Editing a nanobody against a DUF222 domain-containing protein

The target was a DUF222 domain-containing protein from the Bacteroidota/Chlorobiota group, or possibly one domain of it: MNSLATAVARAETELSDAAAAMSIGNMGRARVSARRGVGAFLQTVAAALPTDPGPHAMANLRWVQLHPELPDEIRAAAARLLGGPRNIARGEQASDNPINDARMVIEYFQQTLPDCSTQC

The starting binder was a nanobody: QVQLVESGGGSVQAGGSLRLSCAASGNISSIGQYGWFRQAPGKEREGVAALITSDGSTYYADSVKGRFTVSLDNAKNTVYLQMNSLKPEDTALYYCAAAFLVLKDLALKPDAYKYWGQGTQVTVSA

Here is the predicted structure of the unmutated complex.
Amino acid sequence: MNSLATAVARAETELSDAAAAMSIGNMGRARVSARRGVGAFLQTVAAALPTDPGPHAMANLRWVQLHPELPDEIRAAAARLLGGPRNIARGEQASDNPINDARMVIEYFQQTLPDCSTQC
Amino acid sequence: QVQLVESGGGSVQAGGSLRLSCAASGNISSIGQYGWFRQAPGKEREGVAALITSDGSTYYADSVKGRFTVSLDNAKNTVYLQMNSLKPEDTALYYCAAAFLVLKDLALKPDAYKYWGQGTQVTVSA
Repeated sequence: MNSLATAVARAETELSDAAAAMSIGNMGRARVSARRGVGAFLQTVAAALPTDPGPHAMANLRWVQLHPELPDEIRAAAARLLGGPRNIARGEQASDNPINDARMVIEYFQQTLPDCSTQC
Repeated sequence: QVQLVESGGGSVQAGGSLRLSCAASGNISSIGQYGWFRQAPGKEREGVAALITSDGSTYYADSVKGRFTVSLDNAKNTVYLQMNSLKPEDTALYYCAAAFLVLKDLALKPDAYKYWGQGTQVTVSA
């Protein structure tokens, strides 16, 4: 089985849970599930990453946020999912579209990692 | 959660045209790709066409290239499949599908999609 396809399938399962949460207005759970989507992807492709992204979704997102070689928009998407320091006091850490933020991060790595036949 | 409802199927003579519609509802702003699939009696479900929502890129099975066109109306959240020059071998149950994540290499493979419609029948008579 293609490792990239496996990573996408695992992430999509978590994003489907996020969508179910959003449909009932539970944005907190939606964000948790979206973070898990990024985590499921990155942990599955970890061997293809330049350094270890860590063992769980919050560590994986922090790794993205703090990785200086990544585009600002990708780091910002990770920061929105984490809630970032400037968001905590206001409640604005809450991504308004956590599925889209997770998709931005995941698709960046899909496009920049070696093709599916070699890295997945 | 995403719901997909197909319509526009029916019977048509060879050489004719049909347009299928797929109305999407639910968390549609996050959909990364849509696909059209078909399954003829006794055959495997096969990808027909796909569309990537971020840039409008499209993919087609070789058997339908030049005859079928997939498009998206963002205002109506509806995906269309325009089918021209229909042949009897196009007879099948047609499905709309969606996923939040884009997997371009598998855009015409069912495994890339999480949400599915119920299907609409297209019958092309000789």

The site lay mainly on two helical stretches of the target, roughly A5 to S23 and I99 to Q110, along with loop residue N97. The nanobody met it chiefly through its CDR1 and CDR3 loops. Numbering runs sequentially along each chain and follows no antibody scheme. All structures and binding outcomes here were computed rather than measured.

The first step was G32R in CDR1, where the glycine grazed target R103. With this edit, the binder was predicted to bind the target less readily, and the starting design remained the running best. The variant could not be placed reliably. A long, positive side chain may have been hard to fit beside a target arginine.

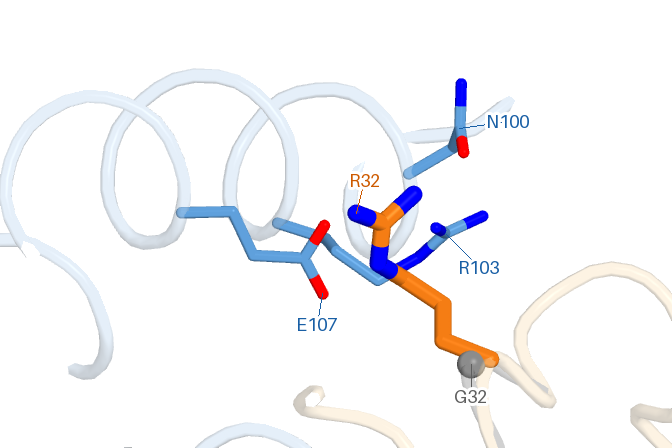
G32R is laid onto the earlier pose, with the old side chain gray, the new one orange, and target N100, R103 and E107 blue. The close-ups each come from a single predicted structure, whose polar contacts are dashed; a bond that most other predictions lack is treated as absent in the text.

The second step was V102Q/D105S/L106Q in CDR3. V102 rested against target E107 and made backbone hydrogen bonds to E107 and Q110, D105 had no steady partner, and L106 brushed target A5. As a result of these edits, predicted affinity increased greatly, and the variant became the running best. Q102 kept the E107 packing and the Q110 bond, S105 hydrogen-bonded to target S117, and Q106 made no lasting contact. Binder K114 gained packing with target E12, while CDR1 lost contacts with target M22 and N97. Removing an acid near an acidic surface, or making exposed positions polar, may have helped, but no single edit could be credited.

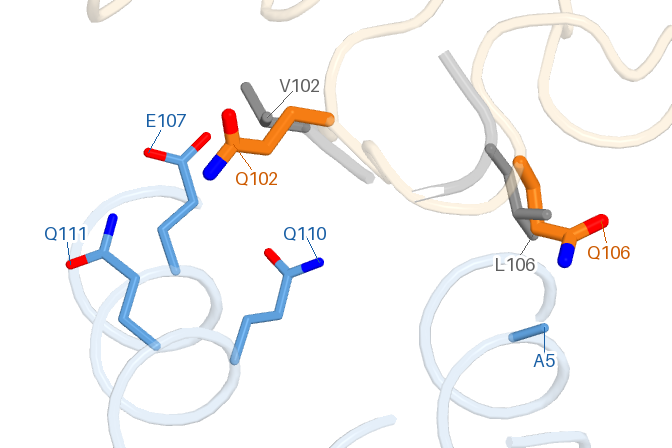
V102Q and L106Q are shown with target A5, E107, Q110 and Q111.

The third step was L101K. This CDR3 leucine sat among target V8, A11, E12, L15, R103 and I106, with a backbone hydrogen bond to E12. What happened to predicted binding was that it fell sharply, and the leucine stayed. No dependable pose emerged. The largely nonpolar pocket between the helices probably could not accommodate a buried charge.

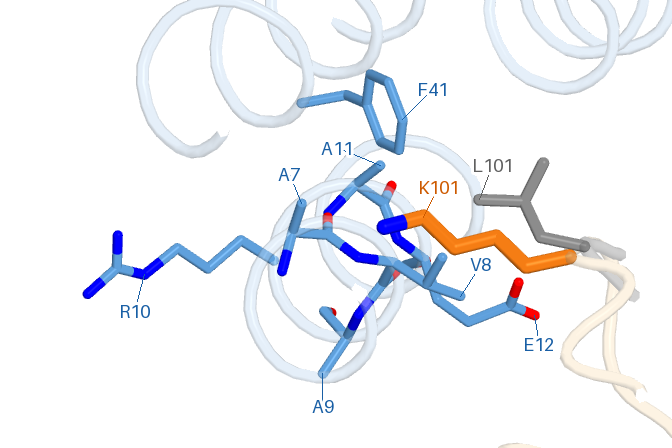
L101K is laid onto the earlier pose near target V8, A11 and E12.

The fourth step was S29D in CDR1, where the serine lightly touched target N97, N100 and R103. Carrying this edit, the binder was predicted to bind more readily and became the running best. D29 only skimmed target N100 and R103. Elsewhere, binder L103 and S105 gained packing with target L4 and Q119, respectively, and binder K114 left target E12. Attraction to the arginine was possible, but such faint contact did not clearly explain the gain.

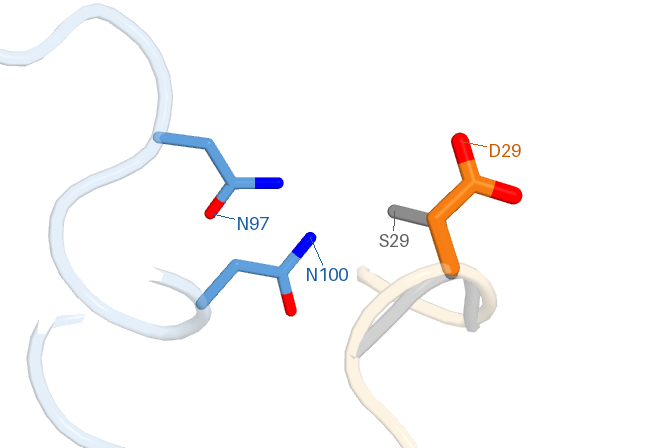
S29D is shown with target N97 and N100.

The fifth step, Y115F, removed the hydroxyl from a CDR3 tyrosine that hydrogen-bonded to target S16. As a result, computed affinity decreased, and the edit was dropped. F115 merely grazed target E12 and S16, and packing elsewhere with target A20, L4 and Q119 disappeared. The complete tyrosine side chain may have helped seat this edge of the interface.

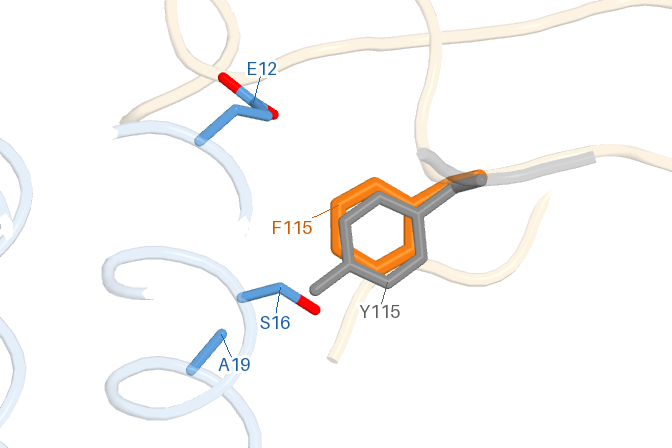
Y115F is shown with target E12, S16 and A19.

The sixth step was F100G in CDR3. The phenylalanine lay against target E12, L15, A19 and I99 and made backbone hydrogen bonds to E12 and R103. Predicted binding went down steeply, so F100 was retained. The variant had no trustworthy pose. Glycine probably left a hydrophobic patch uncovered and made the loop more flexible.

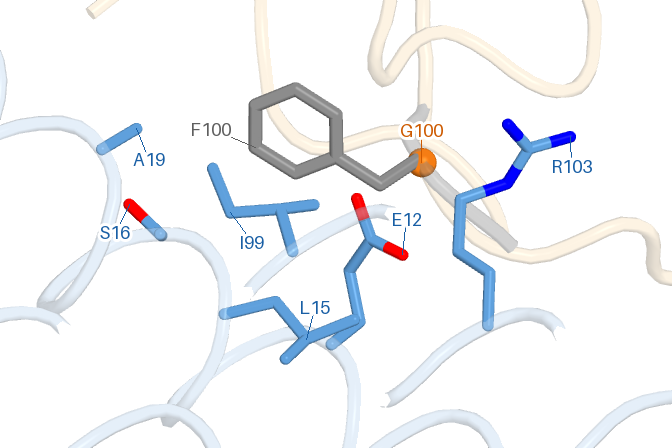
F100G is laid onto the earlier pose near target E12, L15, A19 and I99.

The seventh step was D29P/G32A/F100L. D29 brushed target N100 and R103, G32 brushed R103, and F100 bridged the two helices. With these edits, the binder was predicted to bind far less readily, and none was kept. P29 had no steady contact, and A32 pressed against target R103. L100 retained the backbone bonds and the packing with target E12 and L15 but missed A19 and I99. Binder N27 and S30 also lost contacts with target A19 and N100, respectively. Reduced hydrophobic coverage and a disturbed CDR1 could both have contributed.

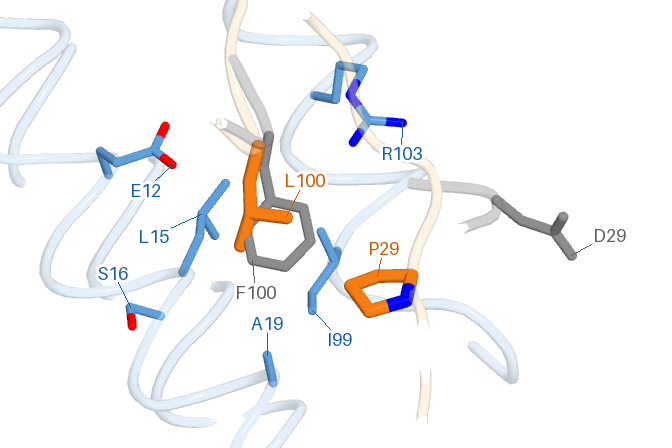
F100L and D29P are shown with target E12, L15, A19, I99 and R103.

The eighth step, L101S, replaced the leucine nestled among target V8, A11, L15 and I106. As a result, modelled affinity decreased greatly, and the running best was unchanged. No reliable placement was found. Serine is small and uncharged, so avoiding charge appeared insufficient: the pocket probably needed nonpolar bulk to fill it.

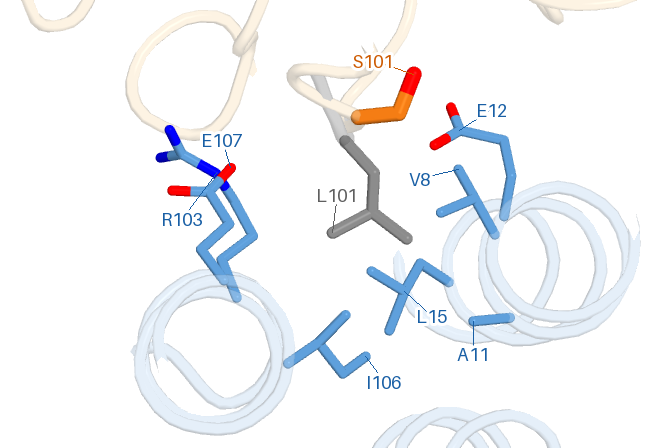
L101S is laid onto the earlier pose near target V8, A11, L15 and I106.

The ninth step was A99K in CDR3, where the alanine just reached target E12. What happened to predicted binding was that it went up, making this variant the running best. K99 lay along target E12 and formed a salt bridge with it, the likely source of the gain. Binder Q1 also picked up packing with target S23. The improvement came despite the loss of packing with target L4 and Q119 and of the hydrogen bond from binder Y115 to target S16.

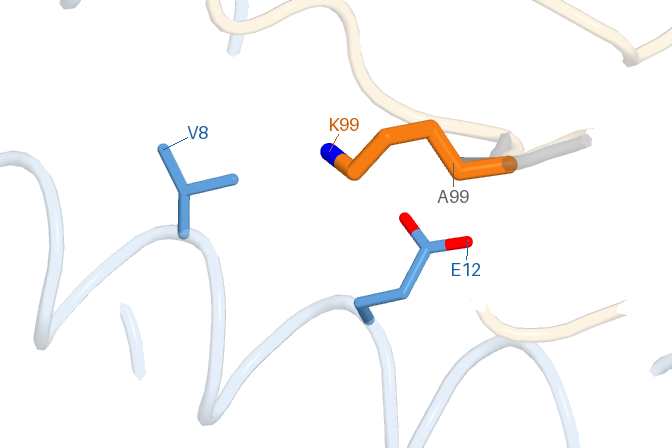
A99K is shown with target V8 and E12.

The tenth step was Q102R. The glutamine leaned on target E107 and made backbone hydrogen bonds to E107 and Q110. With arginine there, the binder was expected to bind less readily, and Q102 stayed. R102 kept the Q110 bond but left E107 for target Q111, and new contacts elsewhere with target Q119 and S16 did not compensate. No salt bridge formed despite the nearby acid, and losing the fit against E107 was the likely cost.

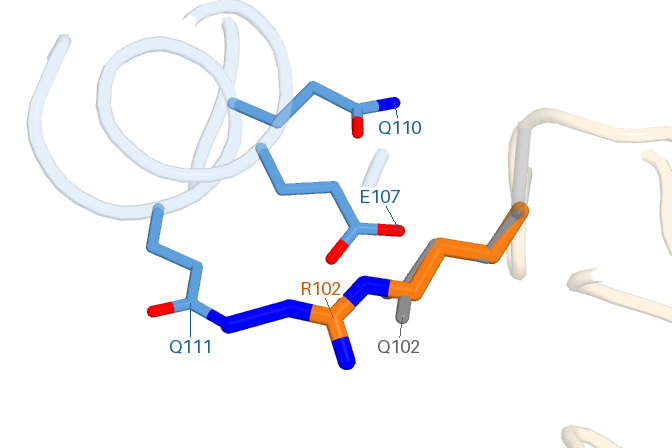
Q102R is shown with target E107, Q110 and Q111.

The eleventh step was K109I, at a CDR3 position with no steady target contact. Predicted binding stayed about where it was, and the running best kept its lysine. The isoleucine found no partner either, suggesting that this position contributed little to the interface.

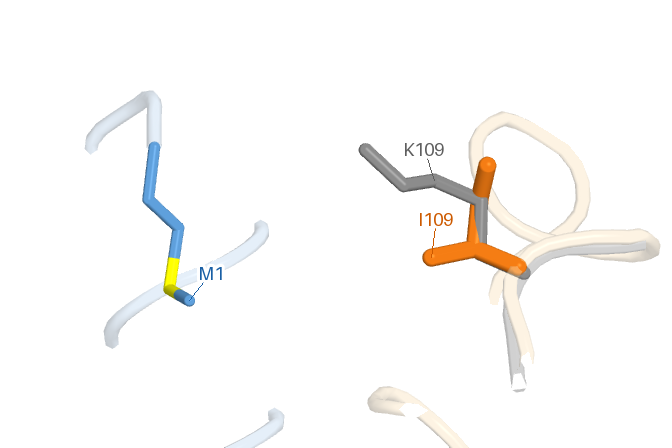
K109I is shown with target M1.

The twelfth step was L101R, at the leucine still enclosed by target V8, A11, L15, R103 and I106. As a result of this edit, predicted affinity dropped sharply, and it was discarded. The variant could not be positioned with confidence. Arginine, like lysine and serine, presumably could not supply the compact hydrophobic shape that suited the pocket, even with target E12 at its rim.

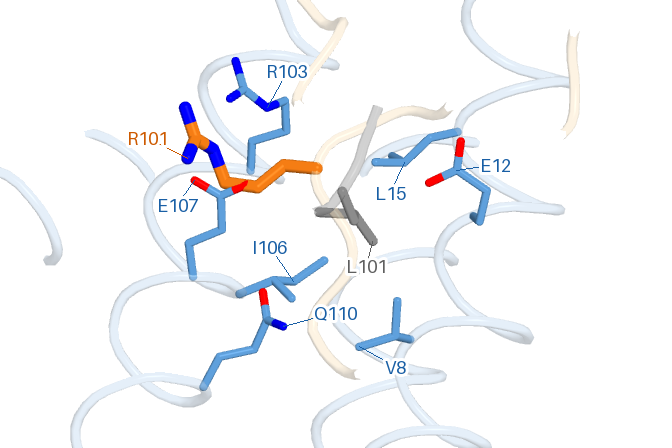
L101R is laid onto the earlier pose near target V8, E12, L15 and I106.

The thirteenth step was F100L alone, replacing the ring that covered target E12, L15, A19 and I99. With this edit, the binder was predicted to bind less readily, and phenylalanine stayed. Leucine again preserved the backbone bonds and the E12 and L15 packing without reaching A19 or I99. The penalty was milder than that of glycine, consistent with partial coverage of the patch.

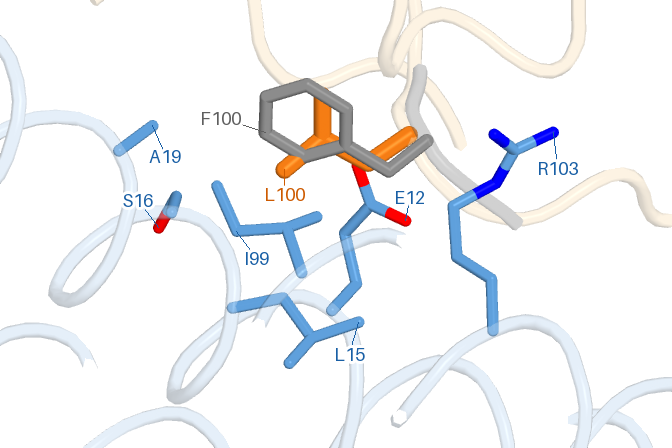
F100L is shown with target E12, L15, A19 and I99.

The fourteenth step was Y115V, at a tyrosine that now only brushed target S16 and A19. As a result, computed affinity decreased, and the edit was set aside. V115 had no steady contact, and binder Q1 and N27 lost their packing with target A20 and A19, respectively. As with Y115F, the losses elsewhere suggested that tyrosine helped position its neighbours.

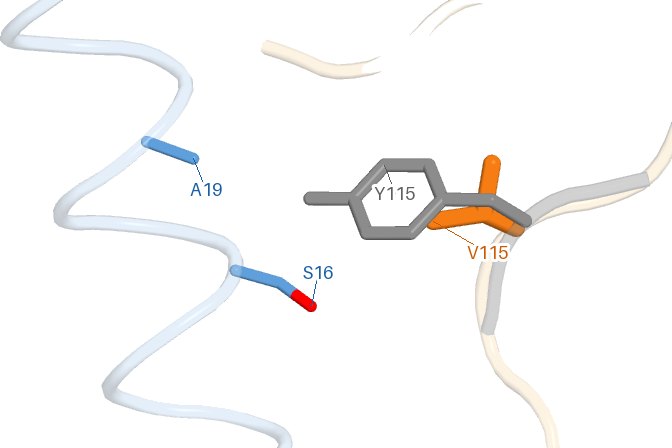
Y115V is shown with target S16 and A19.

The fifteenth step was S30A/G32P/L103Y. Binder S30 hydrogen-bonded to target N97 and N100, made a backbone bond with R103 and rested on I99. Binder G32 grazed target R103, and binder L103 covered target A5 and V8. What happened to predicted binding was that it fell a long way, and all three edits were dropped. No credible pose was obtained. The missing hydroxyl, the rigid proline and the larger ring were all plausible causes that this step could not separate.

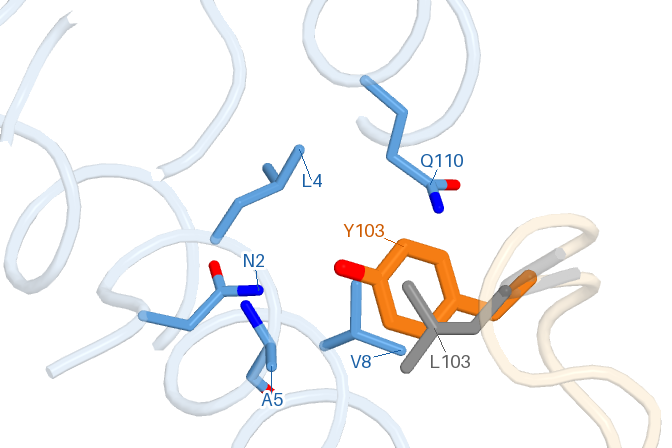
L103Y is shown with target L4, A5 and V8.

The sixteenth step was S105G/K114N/Y115W in CDR3. S105 by then had no steady partner, K114 lay against target S16, and Y115 skimmed target S16 and A19. With these edits, the binder was predicted to bind much less readily, and the running best stood. G105 made no lasting contact, N114 packed against target E12 and hydrogen-bonded to S16, and W115 rested on S16. These contacts did not explain the loss or single out an edit.

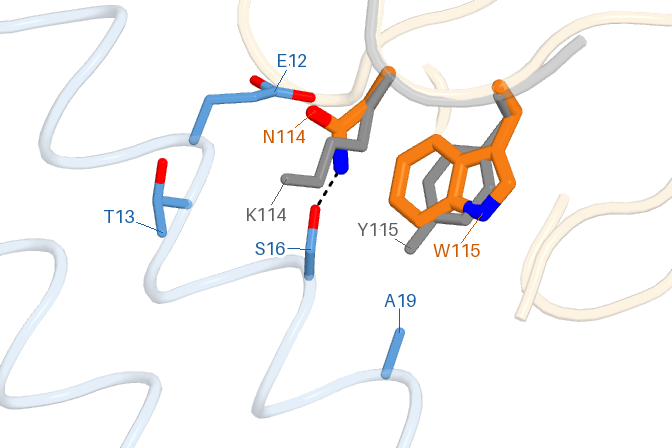
K114N and Y115W are shown with target E12, T13, S16 and A19.

The seventeenth step was G32F, at the glycine that lightly touched target R103. As a result, predicted affinity decreased greatly, and glycine was kept. F32 packed against target R103, but binder S30 lost its bonds to target N100 and R103, and binder Q1 left target S23. Binder Y115 regained its bond to target S16. Together with G32R, this suggested that bulk here displaced CDR1 from its partners.

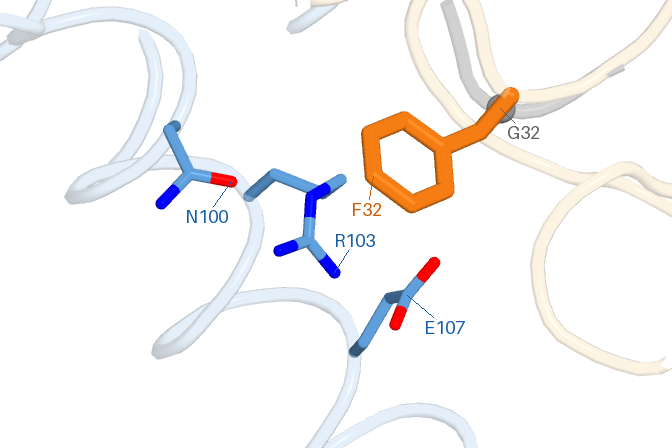
G32F is shown with target N100, R103 and E107.

The eighteenth step, D29S, restored the original serine where the aspartate grazed target N100 and R103. Predicted binding more or less stayed put, and the running best kept D29. S29 lightly touched target N97, N100 and R103. The earlier benefit of aspartate therefore seemed uncertain or dependent on the surrounding sequence, which now included K99.

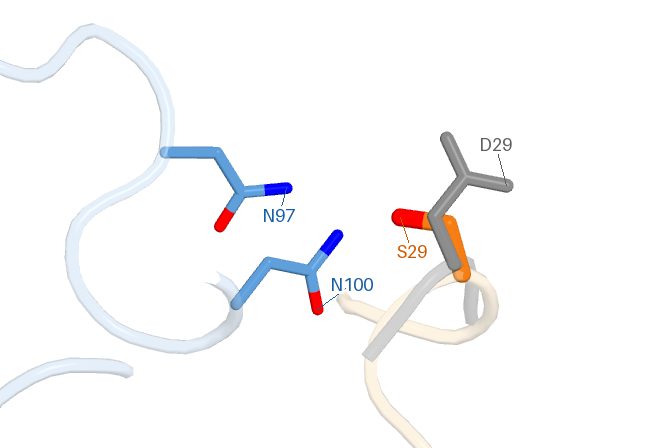
D29S is shown with target N97 and N100.

The best design overall came from the ninth step. It carried S29D/A99K/V102Q/D105S/L106Q, had a confidently modelled interface, and was predicted to bind far better than the start.

Its sequence was: QVQLVESGGGSVQAGGSLRLSCAASGNIDSIGQYGWFRQAPGKEREGVAALITSDGSTYYADSVKGRFTVSLDNAKNTVYLQMNSLKPEDTALYYCAAKFLQLKSQALKPDAYKYWGQGTQVTVSA

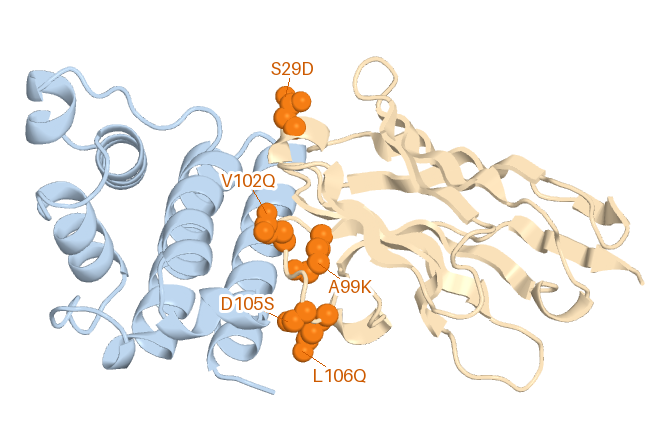
The final complex is shown with the target pale blue, the binder pale orange, and the side chains that differ from the start as orange spheres.

Against this target, the predictions favored a hydrophobic core in the binder's CDR3: an aromatic F100 reaching across target L15, A19 and I99, and L101 filling the pocket formed by target V8, A11, L15 and I106. Around that core they favored a lysine at binder position 99 to pair with target E12, glutamine over arginine at 102 beside target E107, and tyrosine at 115. Binder Q102, S105 and Q106 improved predicted binding as a group. Binder S30 supplied hydrogen bonds and binder L103 nonpolar packing, although neither was edited alone, while positions 29 and 109 appeared more tolerant. The predictions argued against charged or small polar residues at binder position 101, smaller side chains at 100, and bulk in place of G32.